# A nanobody against a DUF1902 protein

The target was a DUF1902 domain-containing protein from Alphaproteobacteria, with the sequence: MSAISLMEEHMVVHVLAVWDDEAKVFVATSDDVPGLVTEAESLDELKRKLTILIPELMELNGAGEEDFRSVPYELTARSREVACVH

The starting binder was a nanobody (VHH), with the sequence: QVQLVESGGGMVQPGGSLRLSCAASGFPLHDYLMSWVRRAPGKGPEWVSVIMGRVTLTSYADSVEGRFTISRDNAKNTLYLQMNSLKPEDTALYYCAREGDSYGSGRFFYWGQGTQVTVSS

The predicted pose of the binder on its target:
Amino acid sequence: MSAISLMEEHMVVHVLAVWDDEAKVFVATSDDVPGLVTEAESLDELKRKLTILIPELMELNGAGEEDFRSVPYELTARSREVACVH
Amino acid sequence: QVQLVESGGGMVQPGGSLRLSCAASGFPLHDYLMSWVRRAPGKGPEWVSVIMGRVTLTSYADSVEGRFTISRDNAKNTLYLQMNSLKPEDTALYYCAREGDSYGSGRFFYWGQGTQVTVSS
Repeated sequence: MSAISLMEEHMVVHVLAVWDDEAKVFVATSDDVPGLVTEAESLDELKRKLTILIPELMELNGAGEEDFRSVPYELTARSREVACVH
Repeated sequence: QVQLVESGGGMVQPGGSLRLSCAASGFPLHDYLMSWVRRAPGKGPEWVSVIMGRVTLTSYADSVEGRFTISRDNAKNTLYLQMNSLKPEDTALYYCAREGDSYGSGRFFYWGQGTQVTVSS
């Protein structure tokens, strides 16, 4: 019989950014926030978008607290590249 | 100048279908992330669907997934929302929205006037 965990994780929005080589953008998605999908040409641009987008979506989706100005998120970037051997 | 004009709303019985249009002017539609948002009587706005500009990726609210389809016609510079299997709870004013030009301006920066969808028996 497993005990109920007494540890609560702090809410952290997990965002995965994957480079799309055809479109030349990072595509960011998250399962933690409904509708969180966006794109940017660099990770710096993406982070600036996410800082506005995450609270905007949480407010729109009717999250109970109106004070989501400090929502932590974790950004993981993934890219597959080729290094040439001379 | 950015302009968004929704059309195609109307009255329909439960189980019916409608296709909404959003005619965009002042910008090329395919370059921008576009959204549908709805506002039911007496309620706040609800995100419905999103389509990415430079990547073919769409996403839907759980309440409409499998029934609604977002699409665009780049030649006509028009966004669409195909609504099938409509329910009374889909009754709302439907807006299309475009993200802002800077990455700090938000997803829902430009709005159209909306088009009314009424689903009742």

The site had a strand face and a helical face. On the strands, target V25, V27, V37 and T38 lay near the acidic E39 and the loop residue E41. The target's helical face ran from the charged E45, R48 and K49 to a hydrophobic stretch of I52, L53, L57 and L60, interrupted by E56. The nanobody initially met the strands with its first two binding loops, CDR1 and CDR2, and the helical face with CDR3 and part of its framework.

Residues are numbered sequentially along each chain, with no antibody numbering scheme. Every structure described here, and every gain, loss or lack of change, was a computed estimate rather than a measurement. Each round began from the parent, the best design up to that point.

## CDR2 and its neighbouring loops

In round 1, once R54N was in the sequence, predicted affinity was far lower. In the parent, this CDR2 arginine had rested against target V25 and E39, formed salt bridges with E39 and E41, and hydrogen-bonded to E39 through its backbone. The variant could not be placed reliably on the target. Asparagine is short and neutral, so it presumably lacked the reach and charge to engage the acidic pair. The starting design remained the parent.

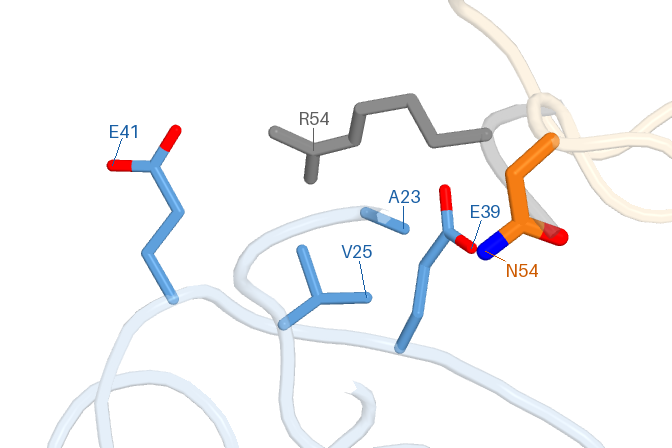
R54N laid onto the parent's pose, with the old side chain in gray, the new one in orange, and target A23, V25, E39 and E41 in blue. The close-ups each come from a single predicted structure, whose polar contacts are dashed; a bond that most other predictions lack is treated as absent in the text.

The binder bearing S102K, in round 2, was predicted to stick to the target about as well as the parent. Neither serine nor lysine made a lasting contact from this CDR3 position, so the added charge apparently had no partner. The replacement was not kept.

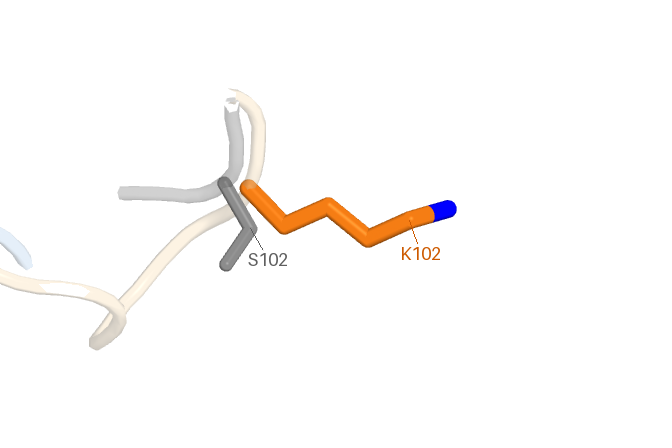
S102K, with no target residue close enough to be drawn.

For round 3, M52L, the prediction was a better binder. The CDR2 methionine had touched target V27, V37, T38 and E39, and leucine kept all but V27. Binder V50 also lost touch with target V37, but hydrogen bonds appeared nearby, from the backbones of binder G53 and V55 to target E39 and from binder R54 to the backbone of target A23. The shorter, branched side chain may have let the loop settle more favorably against the strands. L52 was carried forward.

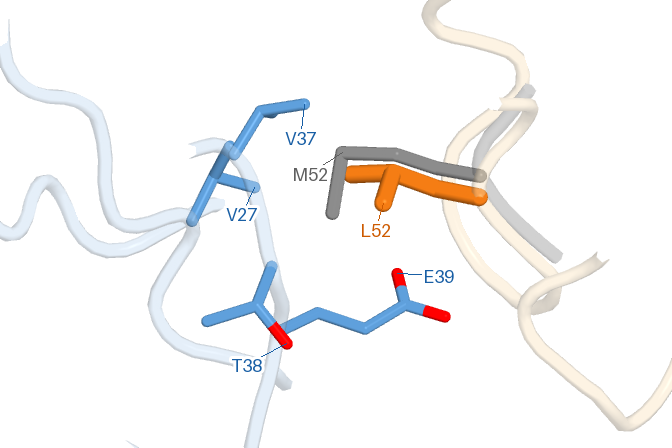
M52L beside target V27, V37, T38 and E39.

With R54S and E99D both in place in round 4, computed affinity fell steeply, and the pair was discarded. In the parent, R54 had formed a salt bridge with target E41, and E99 in CDR3 another with target K49. No dependable arrangement emerged for the variant. Serine removed a charge and aspartate shortened the reach of another, so either could have contributed, although round 1 had already shown position 54 to be sensitive.

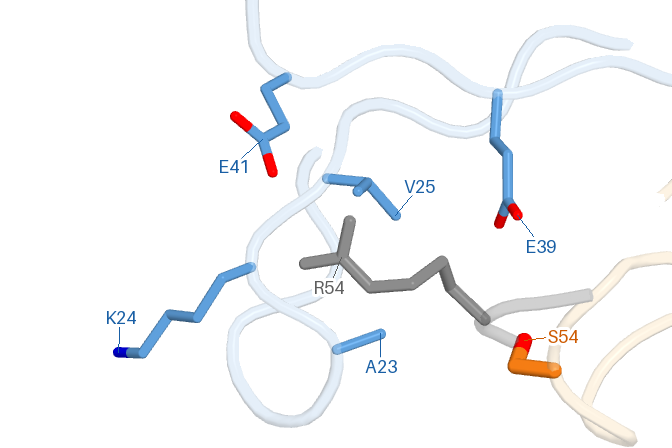
R54S with target A23, K24, V25, E39 and E41.

The round 5 binder, bearing S59M, was expected to hold the target much as the parent did. The CDR2 serine had only grazed target V37, whereas methionine lay against both G35 and V37. Binder L57, however, lost its own contact with that valine. One hydrophobic contact seemed to have been traded for another, and serine was retained.

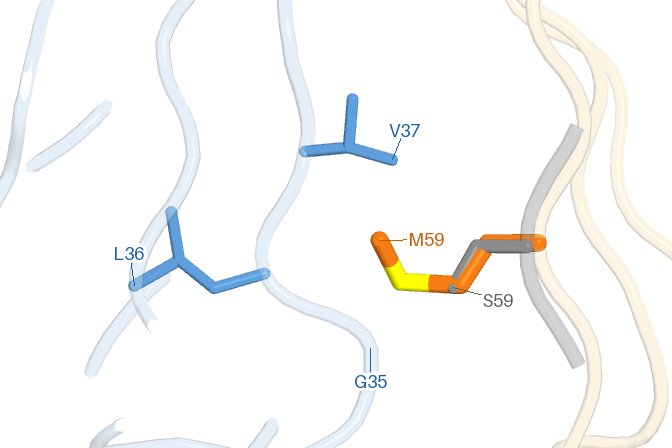
S59M next to target G35, L36 and V37.

Round 6 combined L33I with L52Y and was marked as a weaker binder in the prediction. In CDR1, isoleucine rested on target T38 as leucine had. The tyrosine touched and hydrogen-bonded to target E39 but gave up V37 and T38. Binder G53 and R54 lost their backbone hydrogen bonds to target E39, and R54 also left target V25. This suggested that the large ring had disturbed CDR2, though the round did not separate the two replacements. Neither was kept.

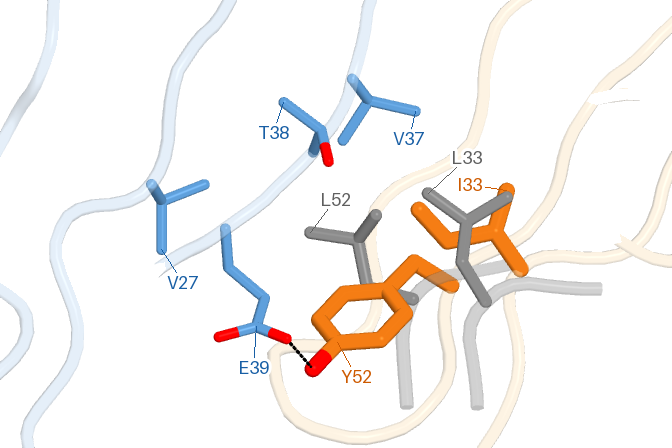
L52Y and L33I with target V27, V37, T38 and E39.

## CDR3 and the helical face

Once R107E was introduced in round 7, modelled affinity was far lower. The parent's arginine had linked the two faces of the site, hydrogen-bonding to the backbone of target G35 and V37 while lying on target L53 and bonding through its own backbone to target E56. The variant had no trustworthy placement. Glutamate cannot donate hydrogen bonds as arginine does, and its charge may also have been repelled by target E56. Arginine stayed.

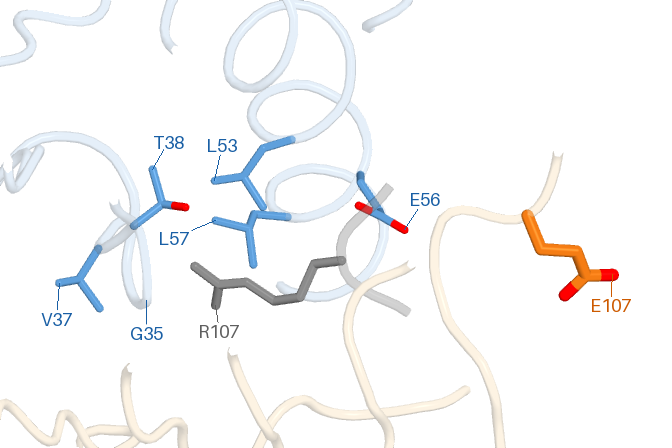
R107E laid onto the parent's pose, among target G35, V37, T38, L53, E56 and L57.

The binder bearing G106D and R107S, in round 8, was predicted to stick far less well than the parent. Aspartate found no steady partner, and serine merely brushed target I52 and E56, making none of the arginine's hydrogen bonds. Despite some new packing elsewhere, binder Y103 lost its hydrogen bond to target E45, R54 its bond to target A23, and F108 its contact with target L60. Both the missing arginine and an added acid near target E56 were plausible causes. The parent was unchanged.

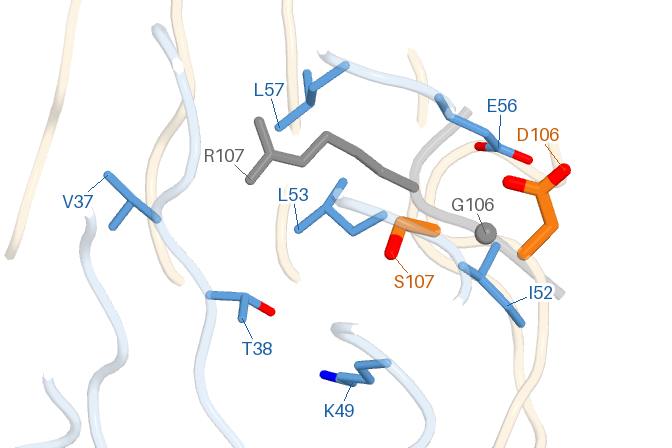
R107S and G106D with target V37, T38, K49, I52, L53, E56 and L57.

The computed verdict on round 9, G106L, was a far worse binder. Glycine had scarcely reached target I52 and E56, while leucine packed against L53, E56 and L57 and made a backbone hydrogen bond to E56. Other contacts appeared too, but binder Y103 came away from target E45, and binder R107 lost its bond to the backbone of target G35. Leucine seemed to have won its place by displacing more valuable CDR3 interactions, and it was dropped.

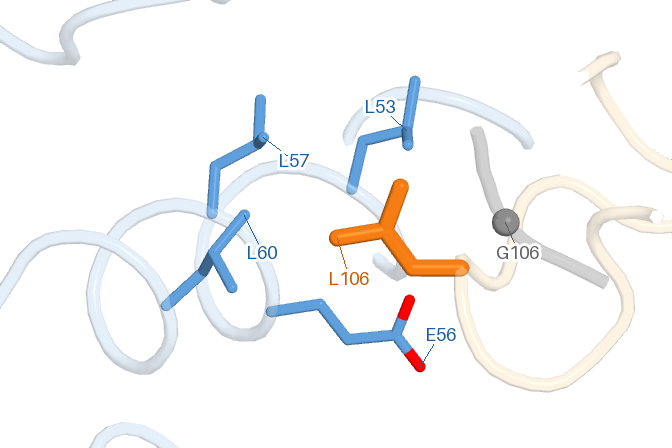
G106L, with the parent laid onto the new pose, beside target L53, E56, L57 and L60.

## CDR1 and the loops across both faces

In round 10, with L33E in the sequence, predicted affinity rose. Leucine had offered only packing against target T38. Glutamate preserved that contact and added hydrogen bonds to target T38 and the backbone of E39, along with a salt bridge to target K49. A carboxylate apparently suited this spot because it could pair with polar groups on both faces that leucine had left unused. The variant became the parent.

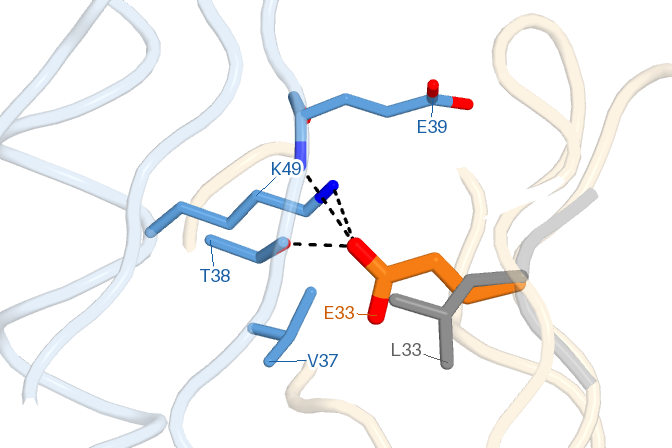
L33E with target V37, T38, E39 and K49.

The round 11 binder, bearing G53P and G106H, was modelled as sticking better than its parent. In CDR2, proline exchanged the glycine's backbone hydrogen bond to target E39 for packing on the same residue, and binder S59 came to rest on target V37. In CDR3, histidine lay against target I52 and E56 and hydrogen-bonded to E56. Proline may have stiffened its loop, and histidine may have suited a partly hydrophobic, partly charged surface, but neither was tested alone. Both were carried forward.

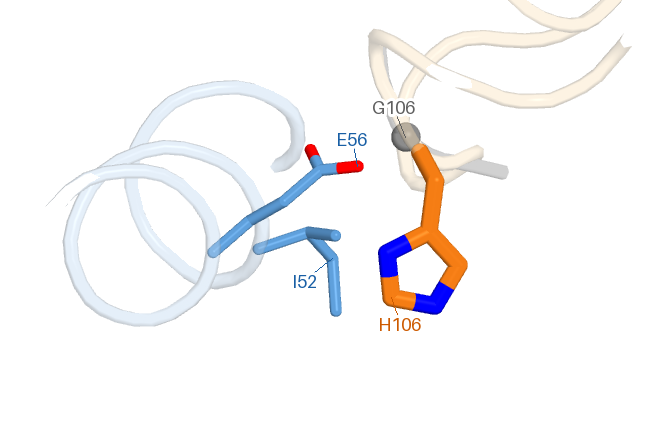
G106H beside target I52 and E56.

Round 12, L29V, was predicted to be an essentially neutral change. Neither side chain at this CDR1 position made steady contact with the target, so shortening it presumably mattered little to the interface. Leucine was retained.

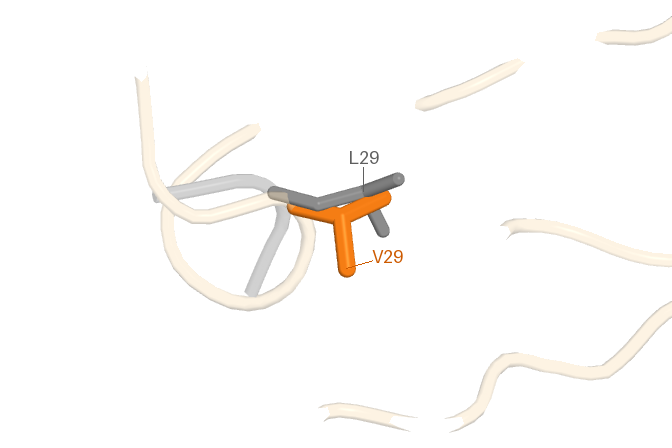
L29V, with no target residue near enough to be shown.

## CDR2 along the strands

Once L57R was in the sequence in round 13, expected affinity was about the same. Leucine had packed against target V37, whereas arginine only skimmed V27, T29 and V37. That packing therefore seemed to contribute little, but arginine brought no clear benefit and was not adopted.

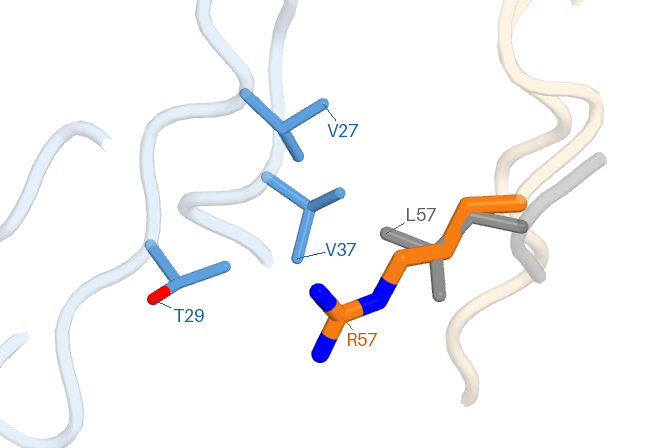
L57R near target V27, T29 and V37.

The binder bearing R54K, in round 14, held the target about as well as the parent in the prediction. Lysine gave up the hydrogen bond to target A23 and the packing on E41. It kept the packing on target V25 and E39, the backbone bond to E39 and the salt bridge with E41. Set beside the asparagine and serine variants, this suggested that a long, positive side chain was the essential feature. The parent kept its arginine.

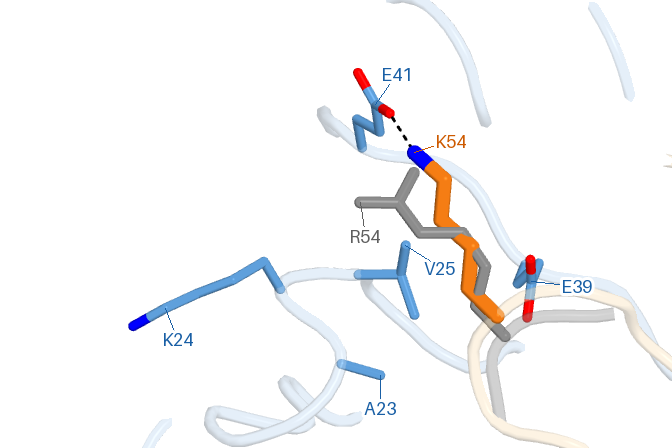
R54K with target A23, K24, V25, E39 and E41.

Round 15 tried L52Y alone, and the prediction read as a far weaker binder. Leucine had fitted against target V37, T38 and E39, but with tyrosine no convincing complex was obtained. This supported the suspicion from round 6 that the ring was too bulky for the position. The penalty was larger this time, perhaps because binder P53 left the loop less able to adjust. Leucine stayed.

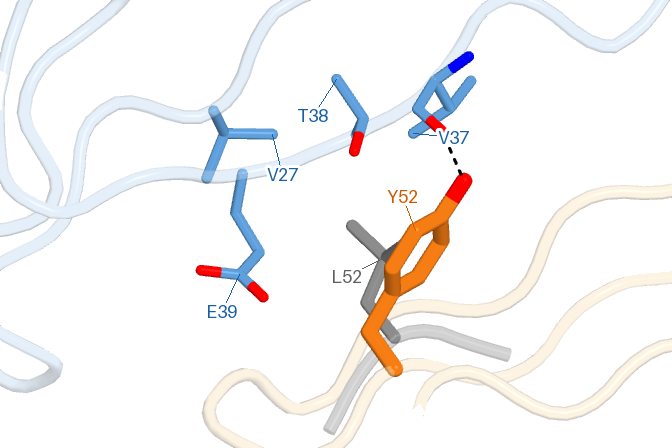
L52Y beside target V27, V37, T38 and E39.

## Polar contacts across the interface

With E33H and R107V present in round 16, computed affinity was lower. Histidine made only glancing contact with target V37 and T38, losing the glutamate's hydrogen bonds and salt bridge. Valine preserved the packing on target L53 and the backbone bond to E56, but not the arginine's bonds to target G35 and V37. Binder E99 also lost its salt bridge with target K49, and binder H106 its hydrogen bond to target E56. The cost could not be divided between the replacements, and both were set aside.

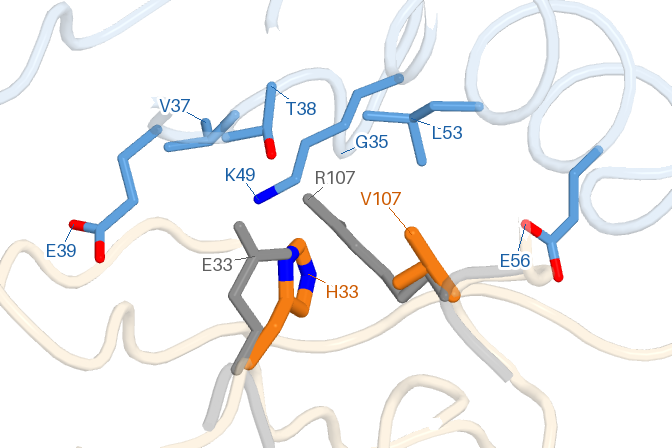
R107V and E33H with target G35, V37, T38, E39, K49, L53 and E56.

The round 17 binder, bearing the reversion E33L, was predicted to stick far worse than the parent. Leucine again only packed on target T38, without the polar links to T38, E39 and K49. Binder H106 also lost its packing on target I52 and its bond to E56, and new hydrophobic contacts from binder V50, F108 and F109 evidently did not compensate. The result agreed with round 10 and hinted that the glutamate also helped position CDR3. E33 was retained.

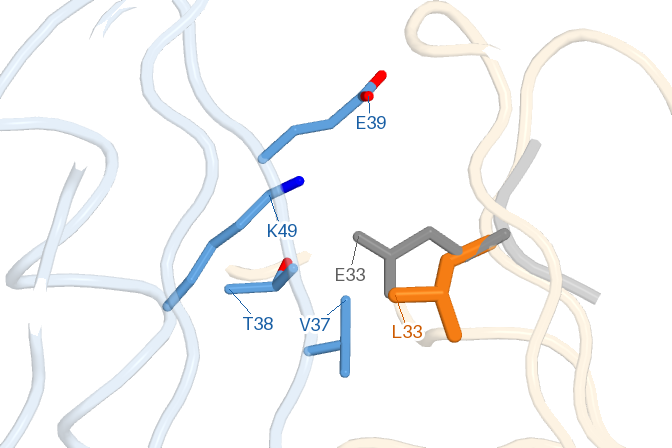
E33L with target V37, T38, E39 and K49.

For round 18, S105Y with R107S, the modelled outcome was a poorer binder. Tyrosine, like the serine before it, hardly reached target I52. Serine at 107 kept contact with target L53 and the backbone bond to E56, but lost the hydrogen bonds to target G35 and V37. Binder Y103 and H106 lost their packing on target E45 and I52, respectively. Removal of the arginine was the likelier cause, though the tyrosine could not be excluded. The parent stood.

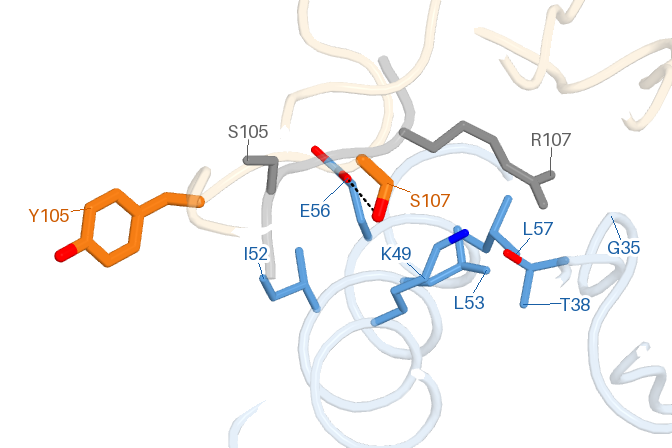
R107S and S105Y among target G35, T38, K49, I52, L53, E56 and L57.

In round 19, once R54K and L57R were combined, predicted affinity was essentially unchanged. Each behaved as it had alone: lysine maintained the salt bridge with target E41, and arginine lightly touched target V27, T29 and V37 in place of the leucine's packing. Neither was adopted.

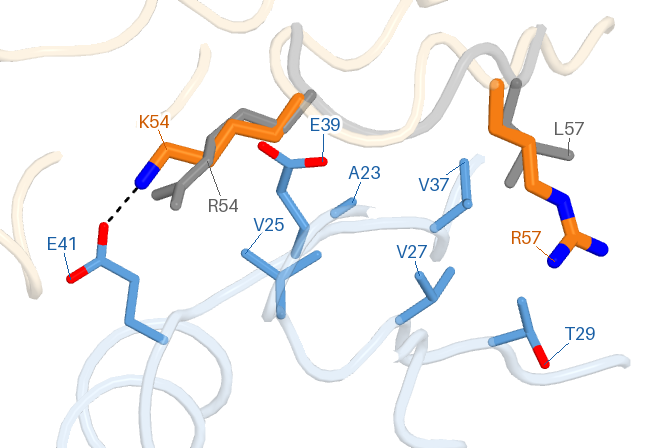
R54K and L57R with target A23, V25, V27, T29, V37, E39 and E41.

## The whole interface

The best design was the one from round 11, carrying L33E, M52L, G53P and G106H. It was predicted to bind far better than the starting nanobody, and its interface was modelled with confidence.

Its sequence was: QVQLVESGGGMVQPGGSLRLSCAASGFPLHDYEMSWVRRAPGKGPEWVSVILPRVTLTSYADSVEGRFTISRDNAKNTLYLQMNSLKPEDTALYYCAREGDSYGSHRFFYWGQGTQVTVSS

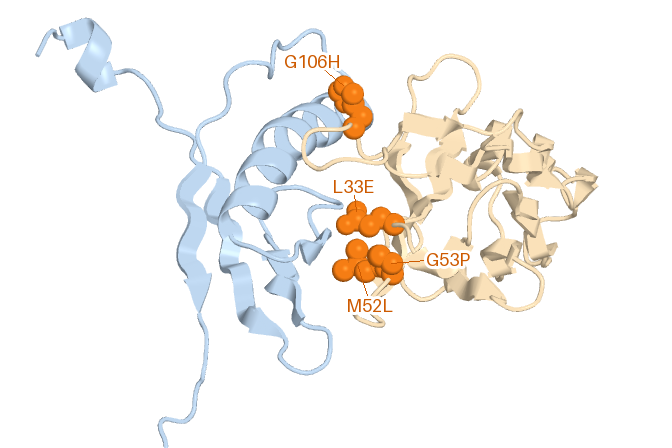
The final complex, with the target in pale blue, the binder in pale orange and the side chains that differ from the start as orange spheres.

On the strand face, the predictions favored a compact hydrophobic residue at binder position 52, with leucine ahead of methionine, and a long positive residue at 54, either arginine or lysine, to meet target E39 and E41. Between the faces, they favored glutamate at binder position 33, joining target T38 and E39 to K49, and arginine at 107, bonding to the backbone of target G35 and V37. Proline at 53 and histidine at 106 were favored as a pair. Binder E99, Y103 and F108 covered the helical face, and framework P45 and W47 met target L60 and the P34 and G35 loop, although none of these binder residues was tested alone.

The predictions disfavored a short neutral residue at binder position 54, tyrosine at 52, leucine at 33 or 106, and every variant that gave up R107. They were indifferent to the replacements tried at 29, 57, 59 and 102. Extra hydrophobic contact was not enough in itself: the favored designs added polar partners for the target while keeping the main contacts of the neighbouring loops in place.